User: The target is a winged helix-turn-helix domain-containing protein from Kineosporia, possibly a single domain of it.

Target sequence: MSAHDADEDRMRLDPATGLLHGPAGTTALTAKEQHLLTALLHGRGQVVARHDLLQALWDVTRGGASRTLDVHIATLRTKLHATGGPRIETVRGTGYRLLPPGPDTAATPNR

Starting nanobody, numbered sequentially along the chain: QVQLQESGGGLVQPGGSLRLSCAASGTSSGLWLMGWYRQAPGKERELVASIIITGLKKYAESVEGRFTISRDNVKNTLYLQMNSLKPEDTAMYYCRDDLTGSWGQGTQVTVSS

Co-folded model of the target and the binder:
Amino acid sequence: MSAHDADEDRMRLDPATGLLHGPAGTTALTAKEQHLLTALLHGRGQVVARHDLLQALWDVTRGGASRTLDVHIATLRTKLHATGGPRIETVRGTGYRLLPPGPDTAATPNR
Amino acid sequence: QVQLQESGGGLVQPGGSLRLSCAASGTSSGLWLMGWYRQAPGKERELVASIIITGLKKYAESVEGRFTISRDNVKNTLYLQMNSLKPEDTAMYYCRDDLTGSWGQGTQVTVSS
Repeated sequence: MSAHDADEDRMRLDPATGLLHGPAGTTALTAKEQHLLTALLHGRGQVVARHDLLQALWDVTRGGASRTLDVHIATLRTKLHATGGPRIETVRGTGYRLLPPGPDTAATPNR
Repeated sequence: QVQLQESGGGLVQPGGSLRLSCAASGTSSGLWLMGWYRQAPGKERELVASIIITGLKKYAESVEGRFTISRDNVKNTLYLQMNSLKPEDTAMYYCRDDLTGSWGQGTQVTVSS
């Protein structure tokens, strides 16, 4: 398990710059995207419940926090795909988890 | 670059307690995803506990209820409180910044049977 974690850490988030580095490139994450990705990484492939992800966003005092989570998940999913990083799986009624990159990621540019 | 230094290991009898510390330096952005790992002789290094910057914690099943991870943001220090120690907890314990991949040097915990 630990050796697999080291191999799966090819993606790197640098909080000092906000840059996400992956096998297929680099993109900038907003502060909320960085917190969200950090919470998903903390799950280590297990489902992270919606309430834990909402807490990671910090800005849950406004109405519509649940919709705000879904928007950030969608944006983060796109950025992870563009950099060849892990995929975000929706676990309906529970939350989200990271899965290894699929064959349709940008890390396979010929496809 | 983050530099990590563990301390607090030692020899303890079963049922005893230890508190490990991991002092971090060289970071301008804080400690976003930190973990304690351990490696017993002949085994792979395994995650024991982790904490993210917003305070969410996760534990290995084998230590849940006995170990507590915490962080002091002012001192930039990560802690692992280990209670009800068992011989199976004997290992070299490492602190890691899981976002940057930086490791500490390790501190030995030995629980005599």

Expert: All structures and binding effects here are computed, with designs judged by a model's score for the interface rather than by experiment.

User: The first design carries S29D and K57T. In the nanobody, Ser29 of CDR1 rests on the target's Pro15, and Lys57 of CDR2 grazes the target's His42. How does it fare?

Expert: It outperforms the start in silico and becomes the parent. Asp29 keeps Pro15 and adds the neighboring loop residue Ala16, while Thr57 still only brushes His42. The wider loop contact may outweigh having a negative charge near the target's Asp14, but neither mutation can be credited alone.

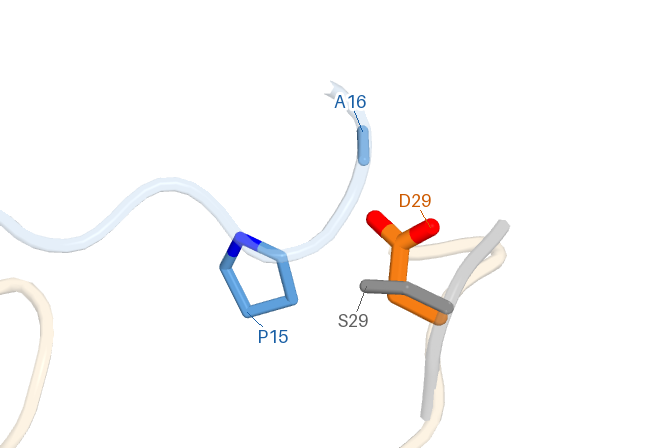
S29D beside the target's Pro15 and Ala16, with the old side chain gray, the new one orange and target residues blue. These views use one predicted model apiece and draw its polar contacts as dashes; the text follows the consensus of the predictions, so the two can differ.

User: What about D29E with L33I? Asp29 lies against the target's Pro15 and Ala16, and Leu33, also in CDR1, meets Leu41 and His42 on a target helix.

Expert: This design is far inferior by the score. The model cannot place it reliably, so there are no new contacts to read. Both changes look conservative, yet glutamate is longer than aspartate and isoleucine branches closer to the backbone than leucine. Either could spoil a close fit.

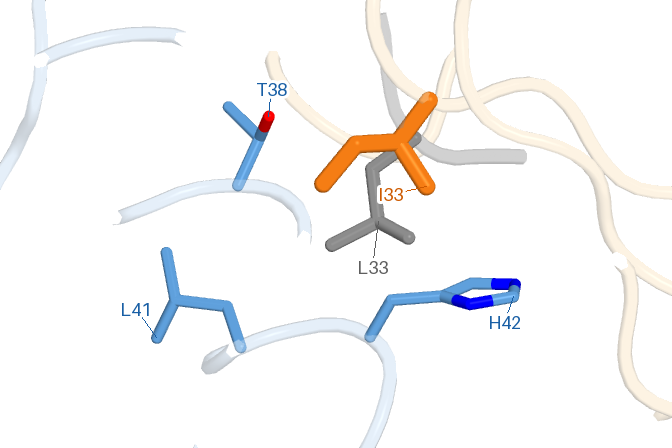
L33I with the target's Thr38, Leu41 and His42.

User: Next come L56H and K58H in CDR2. Leu56 touches the target's His42, Asp52 and Ala56, and Lys58 hydrogen-bonds to the backbone of its Gly43.

Expert: The pair underperforms badly in silico, and no dependable binding mode emerges. Histidine is more polar than leucine and lacks lysine's flexible reach, so a hydrophobic contact and a hydrogen bond may be lost together.

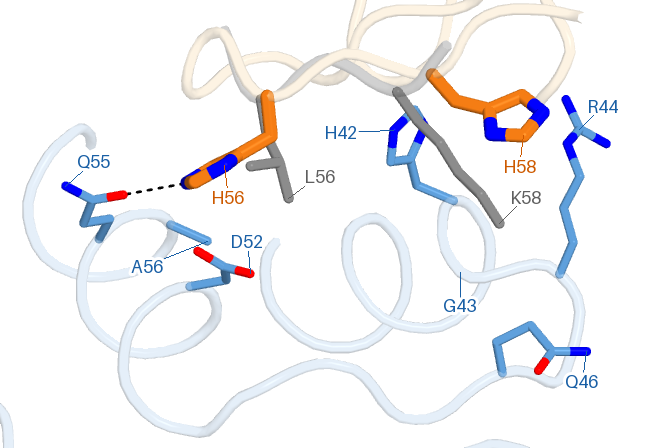
L56H and K58H near the target's His42, Gly43, Asp52 and Ala56.

User: And L33T with L99F? Leu33 sits on the target's Leu41 and His42, while Leu99 in CDR3 covers its Leu13 and Pro15.

Expert: By the score, this is far inferior to the parent. Its placement is uncertain, which leaves only inference: threonine offers Leu41 less nonpolar surface, and a rigid phenyl ring may not fit where Leu99 does.

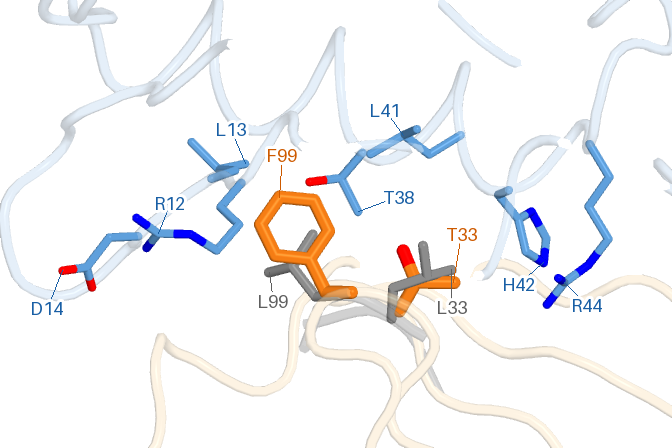
L99F and L33T overlaid on the parent's pose, near the target's Leu13, Leu41 and His42.

User: Another design combines L56V and D98G. Leu56 contacts the target's His42, Asp52 and Ala56, and Asp98 in CDR3 forms a salt bridge with its Arg44.

Expert: It underperforms by a wide margin in silico. The nanobody docks differently, with Val56 against the target's His35 and Gly98 just skimming its Asp52. Glycine cannot form the salt bridge, which plausibly helps set the parent's orientation, though the shorter valine could contribute to the shift.

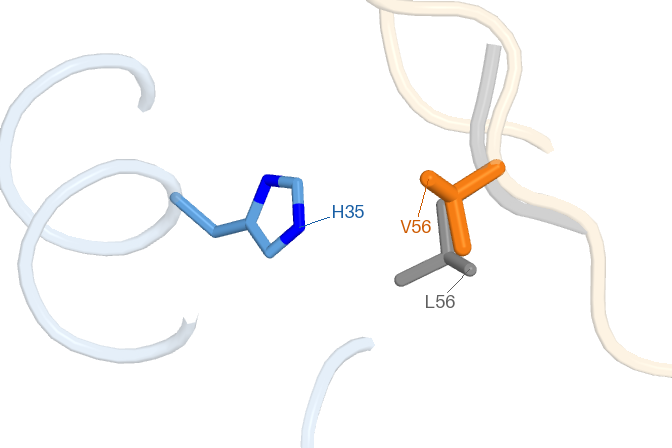
L56V beside the target's His35, with the parent overlaid on the variant's pose.

User: What happens with L33D and L56Y? Both leucines touch the target's His42, with Leu33 also reaching Leu41, and Leu56 reaching Asp52 and Ala56.

Expert: The result is far inferior by the score, without a trustworthy pose. Aspartate would put a charge against the target's nonpolar Leu41, which is usually costly, and tyrosine needs considerably more room than leucine.

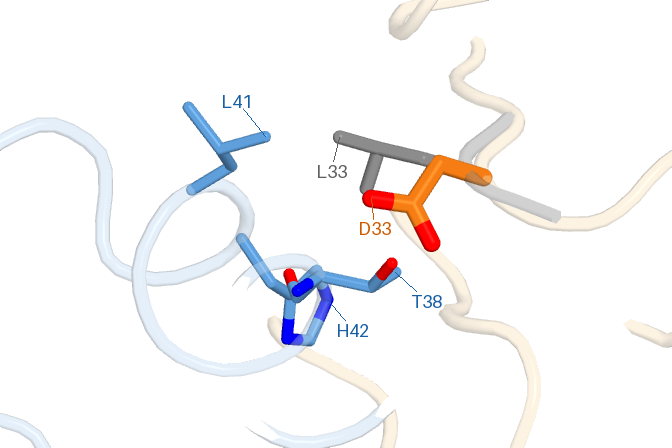
L33D overlaid on the parent's pose, by the target's Thr38, Leu41 and His42.

User: Now S50H and I52Q, in CDR2. Ser50 makes hydrogen bonds to the target's His42, including one involving backbone, and Ile52 nestles against its Thr38, Ala39 and His42.

Expert: In silico the design underperforms heavily, and the model finds no convincing complex. A histidine ring may be too large to bond where the small serine does, and glutamine brings a polar amide to a stretch of helix that isoleucine covers with hydrocarbon.

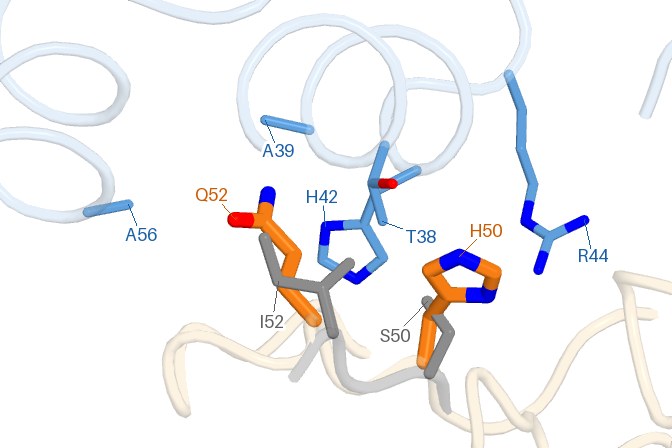
I52Q and S50H overlaid on the parent's pose, around the target's Thr38, Ala39 and His42.

User: How about W32F with L56A? Trp32 in CDR1 spans the target's Pro15, Gln34, His35 and Thr38, and Leu56 meets its His42, Asp52 and Ala56.

Expert: The score puts this far below the parent, and the docking is unresolved. Both mutations shrink a side chain. Phenylalanine stays aromatic but may be too small to bridge the target's loop and helix, while alanine gives up most of leucine's reach.

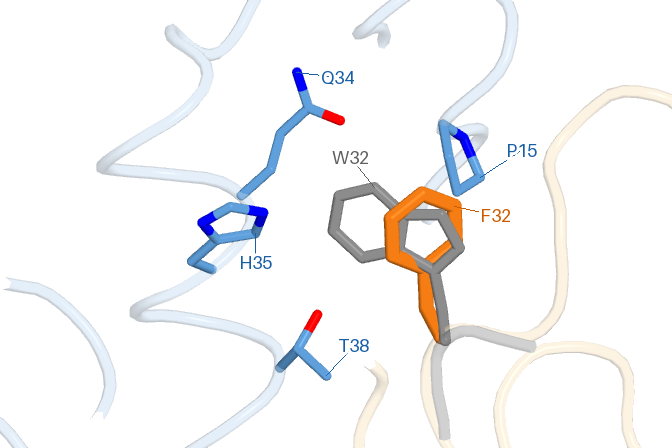
W32F overlaid on the parent's pose, with the target's Pro15, Gln34, His35 and Thr38.

User: Take L33V and L99D. Leu33 lies on the target's Leu41 and His42, and Leu99 on its Leu13 and Pro15.

Expert: This one greatly underperforms in silico, with no reliable geometry to inspect. Valine may fall short of Leu41, and a carboxylate is a poor chemical match for the nonpolar patch formed by Leu13 and Pro15.

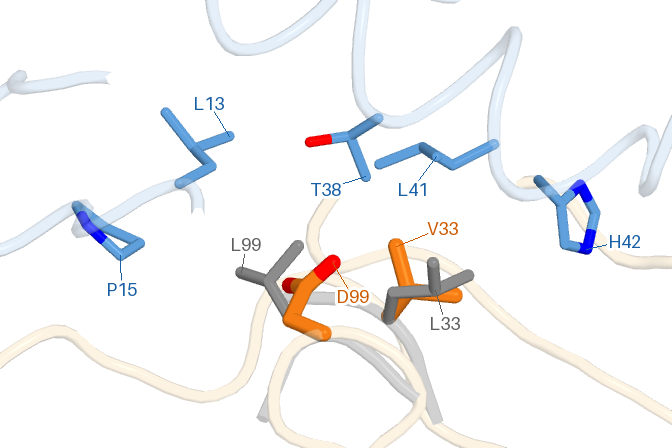
L99D and L33V overlaid on the parent's pose, near the target's Leu13, Pro15, Leu41 and His42.

User: What of L33Y with R96Q? Leu33 contacts the target's Leu41 and His42, and Arg96 in CDR3 holds its positive charge close to the target's Arg44.

Expert: The design is far inferior by the score and has no settled pose. Any relief of charge repulsion is not enough, and tyrosine may crowd the helix. Smaller, larger, polar and charged replacements for Leu33 have all fared poorly, suggesting a close fit for leucine, although each comes with a second mutation.

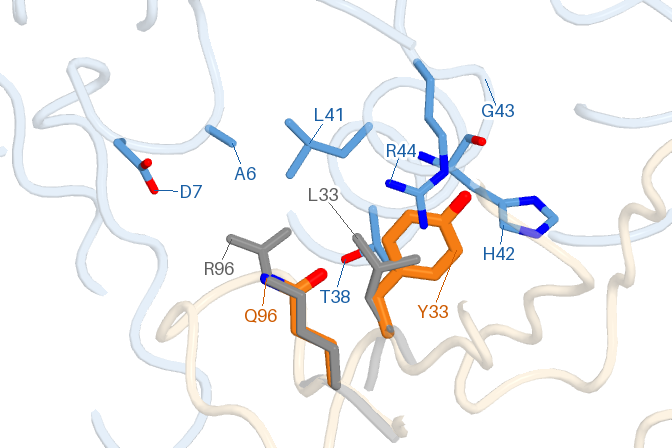
L33Y and R96Q overlaid on the parent's pose, by the target's Leu41, His42 and Arg44.

User: Then S50E and R96F? Ser50 hydrogen-bonds to the target's His42, and Arg96 neighbors its Arg44.

Expert: They underperform sharply in silico, leaving the binding mode undetermined. On charge alone, adding an acid and removing a base might suit the region around Arg44. However, glutamate, like histidine, may simply be too large for Ser50's place, and phenylalanine could disturb the base of CDR3.

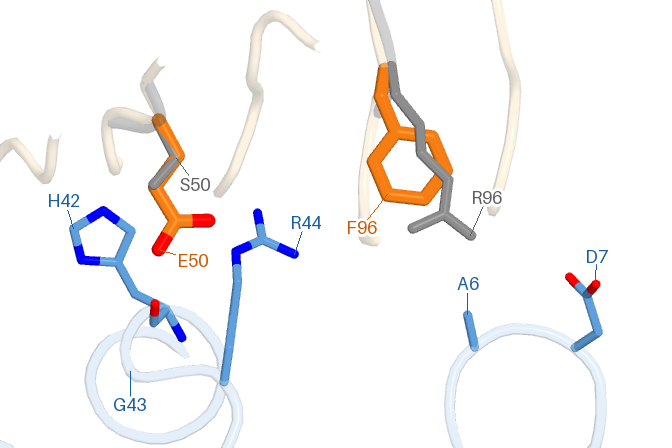
S50E and R96F overlaid on the parent's pose, near the target's His42, Gly43 and Arg44.

User: D29S restores the original serine, here alongside R96Y. Asp29 touches the target's Pro15 and Ala16 near Asp14, and Arg96 is close to its Arg44.

Expert: By the score the design is far inferior, and it cannot be positioned with confidence, even though two like-charge pairings are gone. The starting nanobody docks with Ser29, so suspicion leans toward Tyr96. Arg96 may support the shape of CDR3, but its target contacts do not explain why all three designs replacing it do poorly.

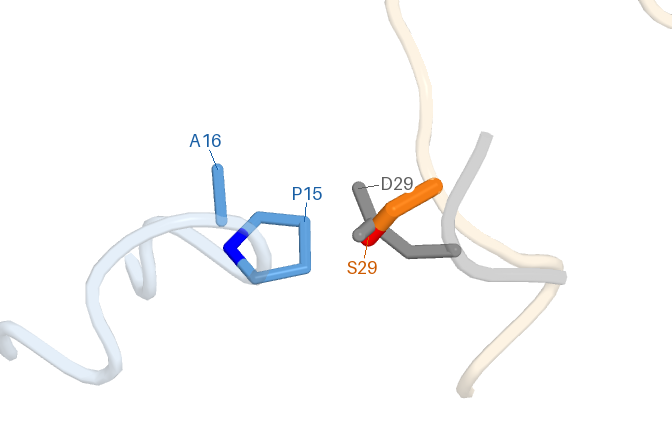
D29S beside the target's Pro15 and Ala16.

User: What do I53V and L56I do in CDR2? Ile53 has only a glancing contact with the target's His35, while Leu56 rests on its His42, Asp52 and Ala56.

Expert: Mild as they look, they underperform severely in silico and yield no credible pose. Both residues stay hydrophobic, so shape is the likelier issue. Moving the branch point at position 56 or trimming position 53 might alter how the loop sits.

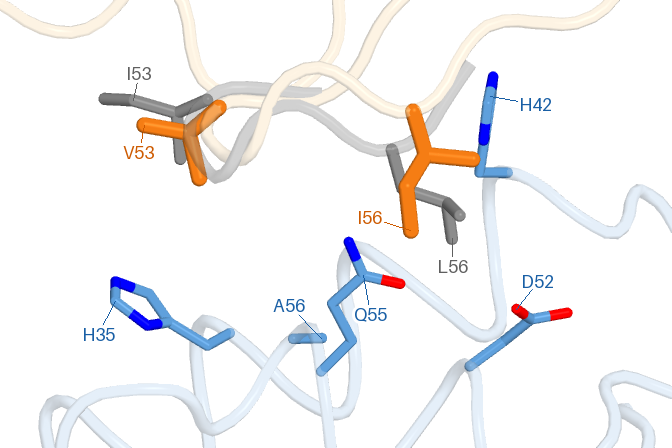
L56I and I53V with the target's His35, His42, Asp52 and Ala56.

User: And I51Y with I52F? Ile51 in CDR2 grazes the target's His42, and Ile52 fits against its Thr38, Ala39 and His42.

Expert: This design is plainly inferior by the score. The pose changes: Phe52 keeps Thr38 and His42 but trades Ala39 for Leu41, and Tyr51 makes no consistent contact with the target. The helix seems able to accept an aromatic ring, but the added bulk at either position may force a less favorable orientation.

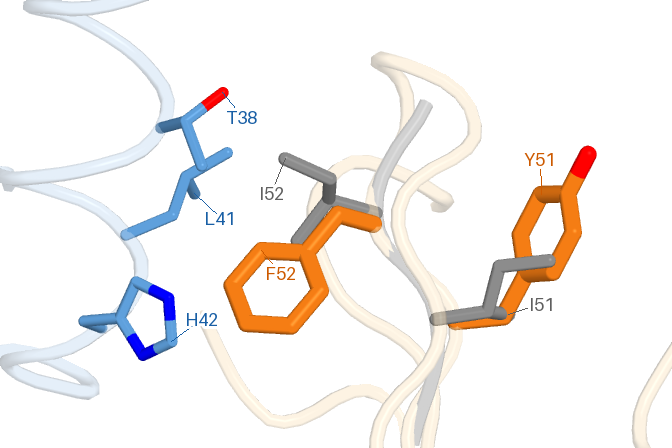
I52F and I51Y by the target's Thr38, Leu41 and His42, with the parent overlaid on the variant's pose.

User: Consider I52L and D98P. Ile52 covers the target's Thr38, Ala39 and His42, and Asp98 pairs with its Arg44.

Expert: In silico this underperforms by a long way, and the model settles on no clear arrangement. Proline removes the salt bridge and constrains the CDR3 backbone, either of which could be damaging. That makes it hard to say whether leucine alone would be tolerated at position 52.

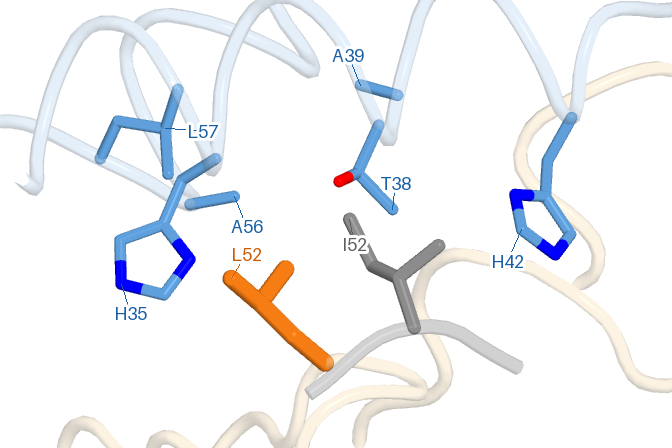
I52L with the target's Thr38, Ala39 and His42.

User: How do W32N and T54D fare? Trp32 lies across the target's Pro15, Gln34, His35 and Thr38, and Thr54 in CDR2 leans on its His35.

Expert: They are far inferior by the score, with no dependable docking. Asparagine offers even less surface than phenylalanine, consistent with a need for tryptophan's broad ring. The new charge at position 54 may carry its own cost.

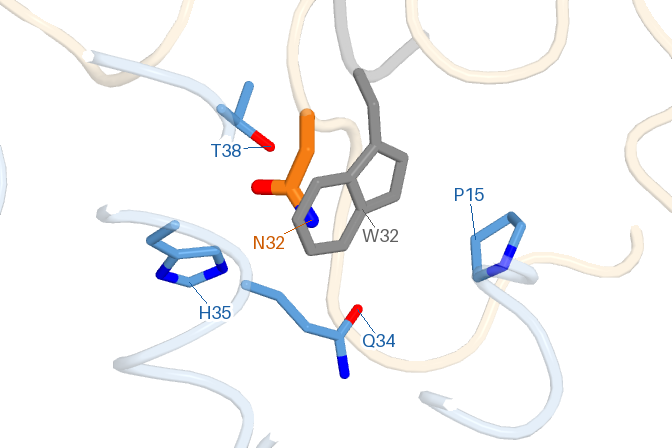
W32N with the target's Pro15, Gln34, His35 and Thr38.

User: What about T57H with T100R? Thr57 in CDR2 brushes the target's His42, and Thr100 in CDR3 has no persistent contact with the target.

Expert: The design is superior by the score and becomes the new parent. His57 still only grazes His42, and Arg100 makes no lasting contact. The differences lie nearby: the nanobody's Lys58 now rests against His42 and hydrogen-bonds to its backbone, also coming close to the target's Arg44, while Leu56 loses its contact with His42. A small resettling of CDR2 may account for the gain, but the contacts do not show which mutation is responsible.

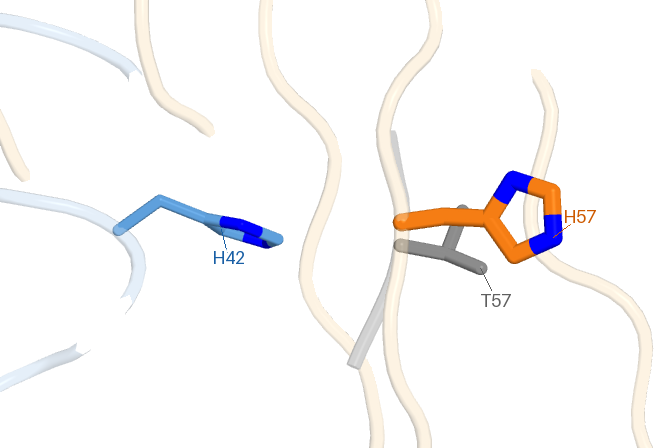
T57H beside the target's His42.

User: On that parent, what follows from I52R and R100K? Ile52 sits against the target's Thr38, Ala39 and His42, and Arg100 has no stable target contact.

Expert: The pair strongly underperforms in silico, and its position on the target is uncertain. Lysine keeps the charge at a site away from the contacts, so Arg52 is the likelier cause. It would push a long, charged side chain onto a surface that seems to prefer a compact hydrophobic one.

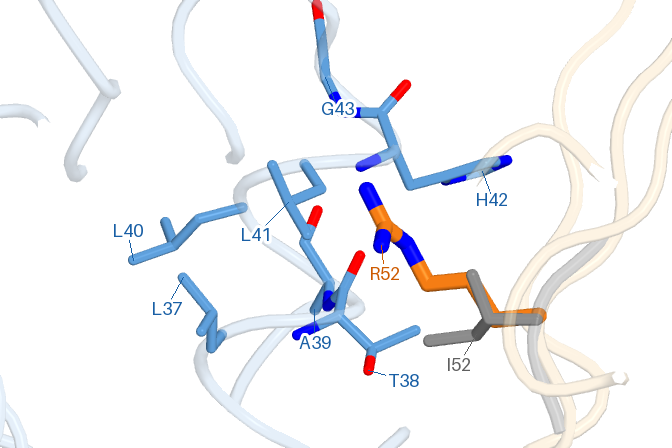
I52R overlaid on the parent's pose, near the target's Thr38, Ala39 and His42.

User: And I51L with L56F? Ile51 lightly touches the target's His42, and Leu56 in this parent contacts its Asp52.

Expert: By the score, it is far inferior. The nanobody adopts another pose, with Phe56 on the target's Thr38 and His42 and Leu51 making no consistent contact. The ring occupies part of the surface that Ile52 covers in the parent, suggesting that the new contacts come at the expense of a better arrangement.

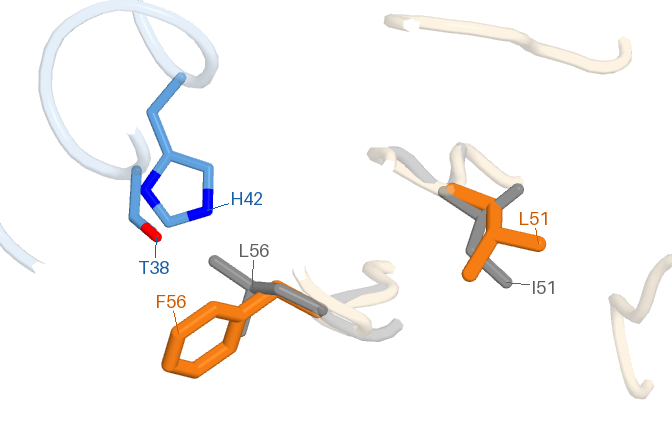
L56F and I51L by the target's Thr38 and His42, with the parent overlaid on the variant's pose.

User: Which design is best overall, and what does this target want from a binder?

Expert: The best carries S29D, K57H and T100R relative to the start. It is far superior to the start by the score, and its interface is predicted with confidence.

Its sequence is: QVQLQESGGGLVQPGGSLRLSCAASGTSDGLWLMGWYRQAPGKERELVASIIITGLHKYAESVEGRFTISRDNVKNTLYLQMNSLKPEDTAMYYCRDDLRGSWGQGTQVTVSS

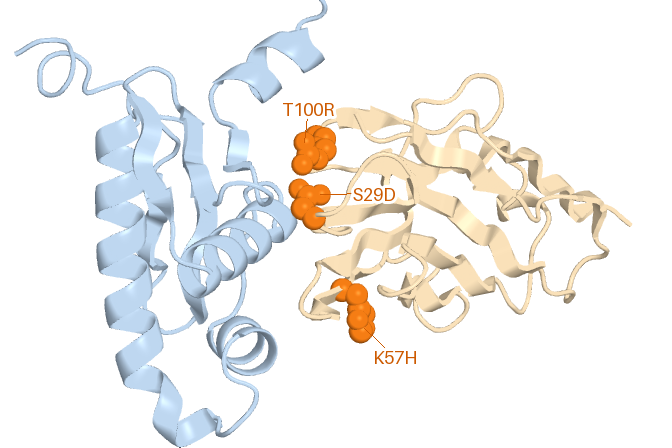
The whole final complex, with the target pale blue, the nanobody pale orange and side chains that differ from the start as orange spheres.

The predictions favor a close fit around the target's His42 and its helix. On the nanobody, that means a small hydrogen-bonding Ser50, aliphatic Leu33 against Leu41 and His42, branched Ile52 over Thr38 and Ala39, and a long Lys58 that reaches the His42 backbone. Thr54 and Leu56 extend the contact to the target's His35 and Asp52.

The target's Arg44 is met by an acidic partner, Asp98, with a hydrogen bond from framework Tyr37 and contact from framework Leu47. Around the target's Pro15, the predictions favor the broad ring of Trp32, which also reaches Gln34 and His35, and the nonpolar Leu99, which also covers Leu13. Asp29 fits at the edge, hydrogen-bonding to the backbone of the target's Ala16.

Because every design changes two residues, these preferences are inferences. The predicted gains come from peripheral positions, with the central side chains left intact. The predictions argue against putting charge on the hydrophobic contacts, enlarging Ser50, shrinking Trp32, losing the Asp98 salt bridge, or replacing Arg96 merely because it lies near a like charge. They also advise against treating leucine, isoleucine and valine as interchangeable at positions 33 and 56.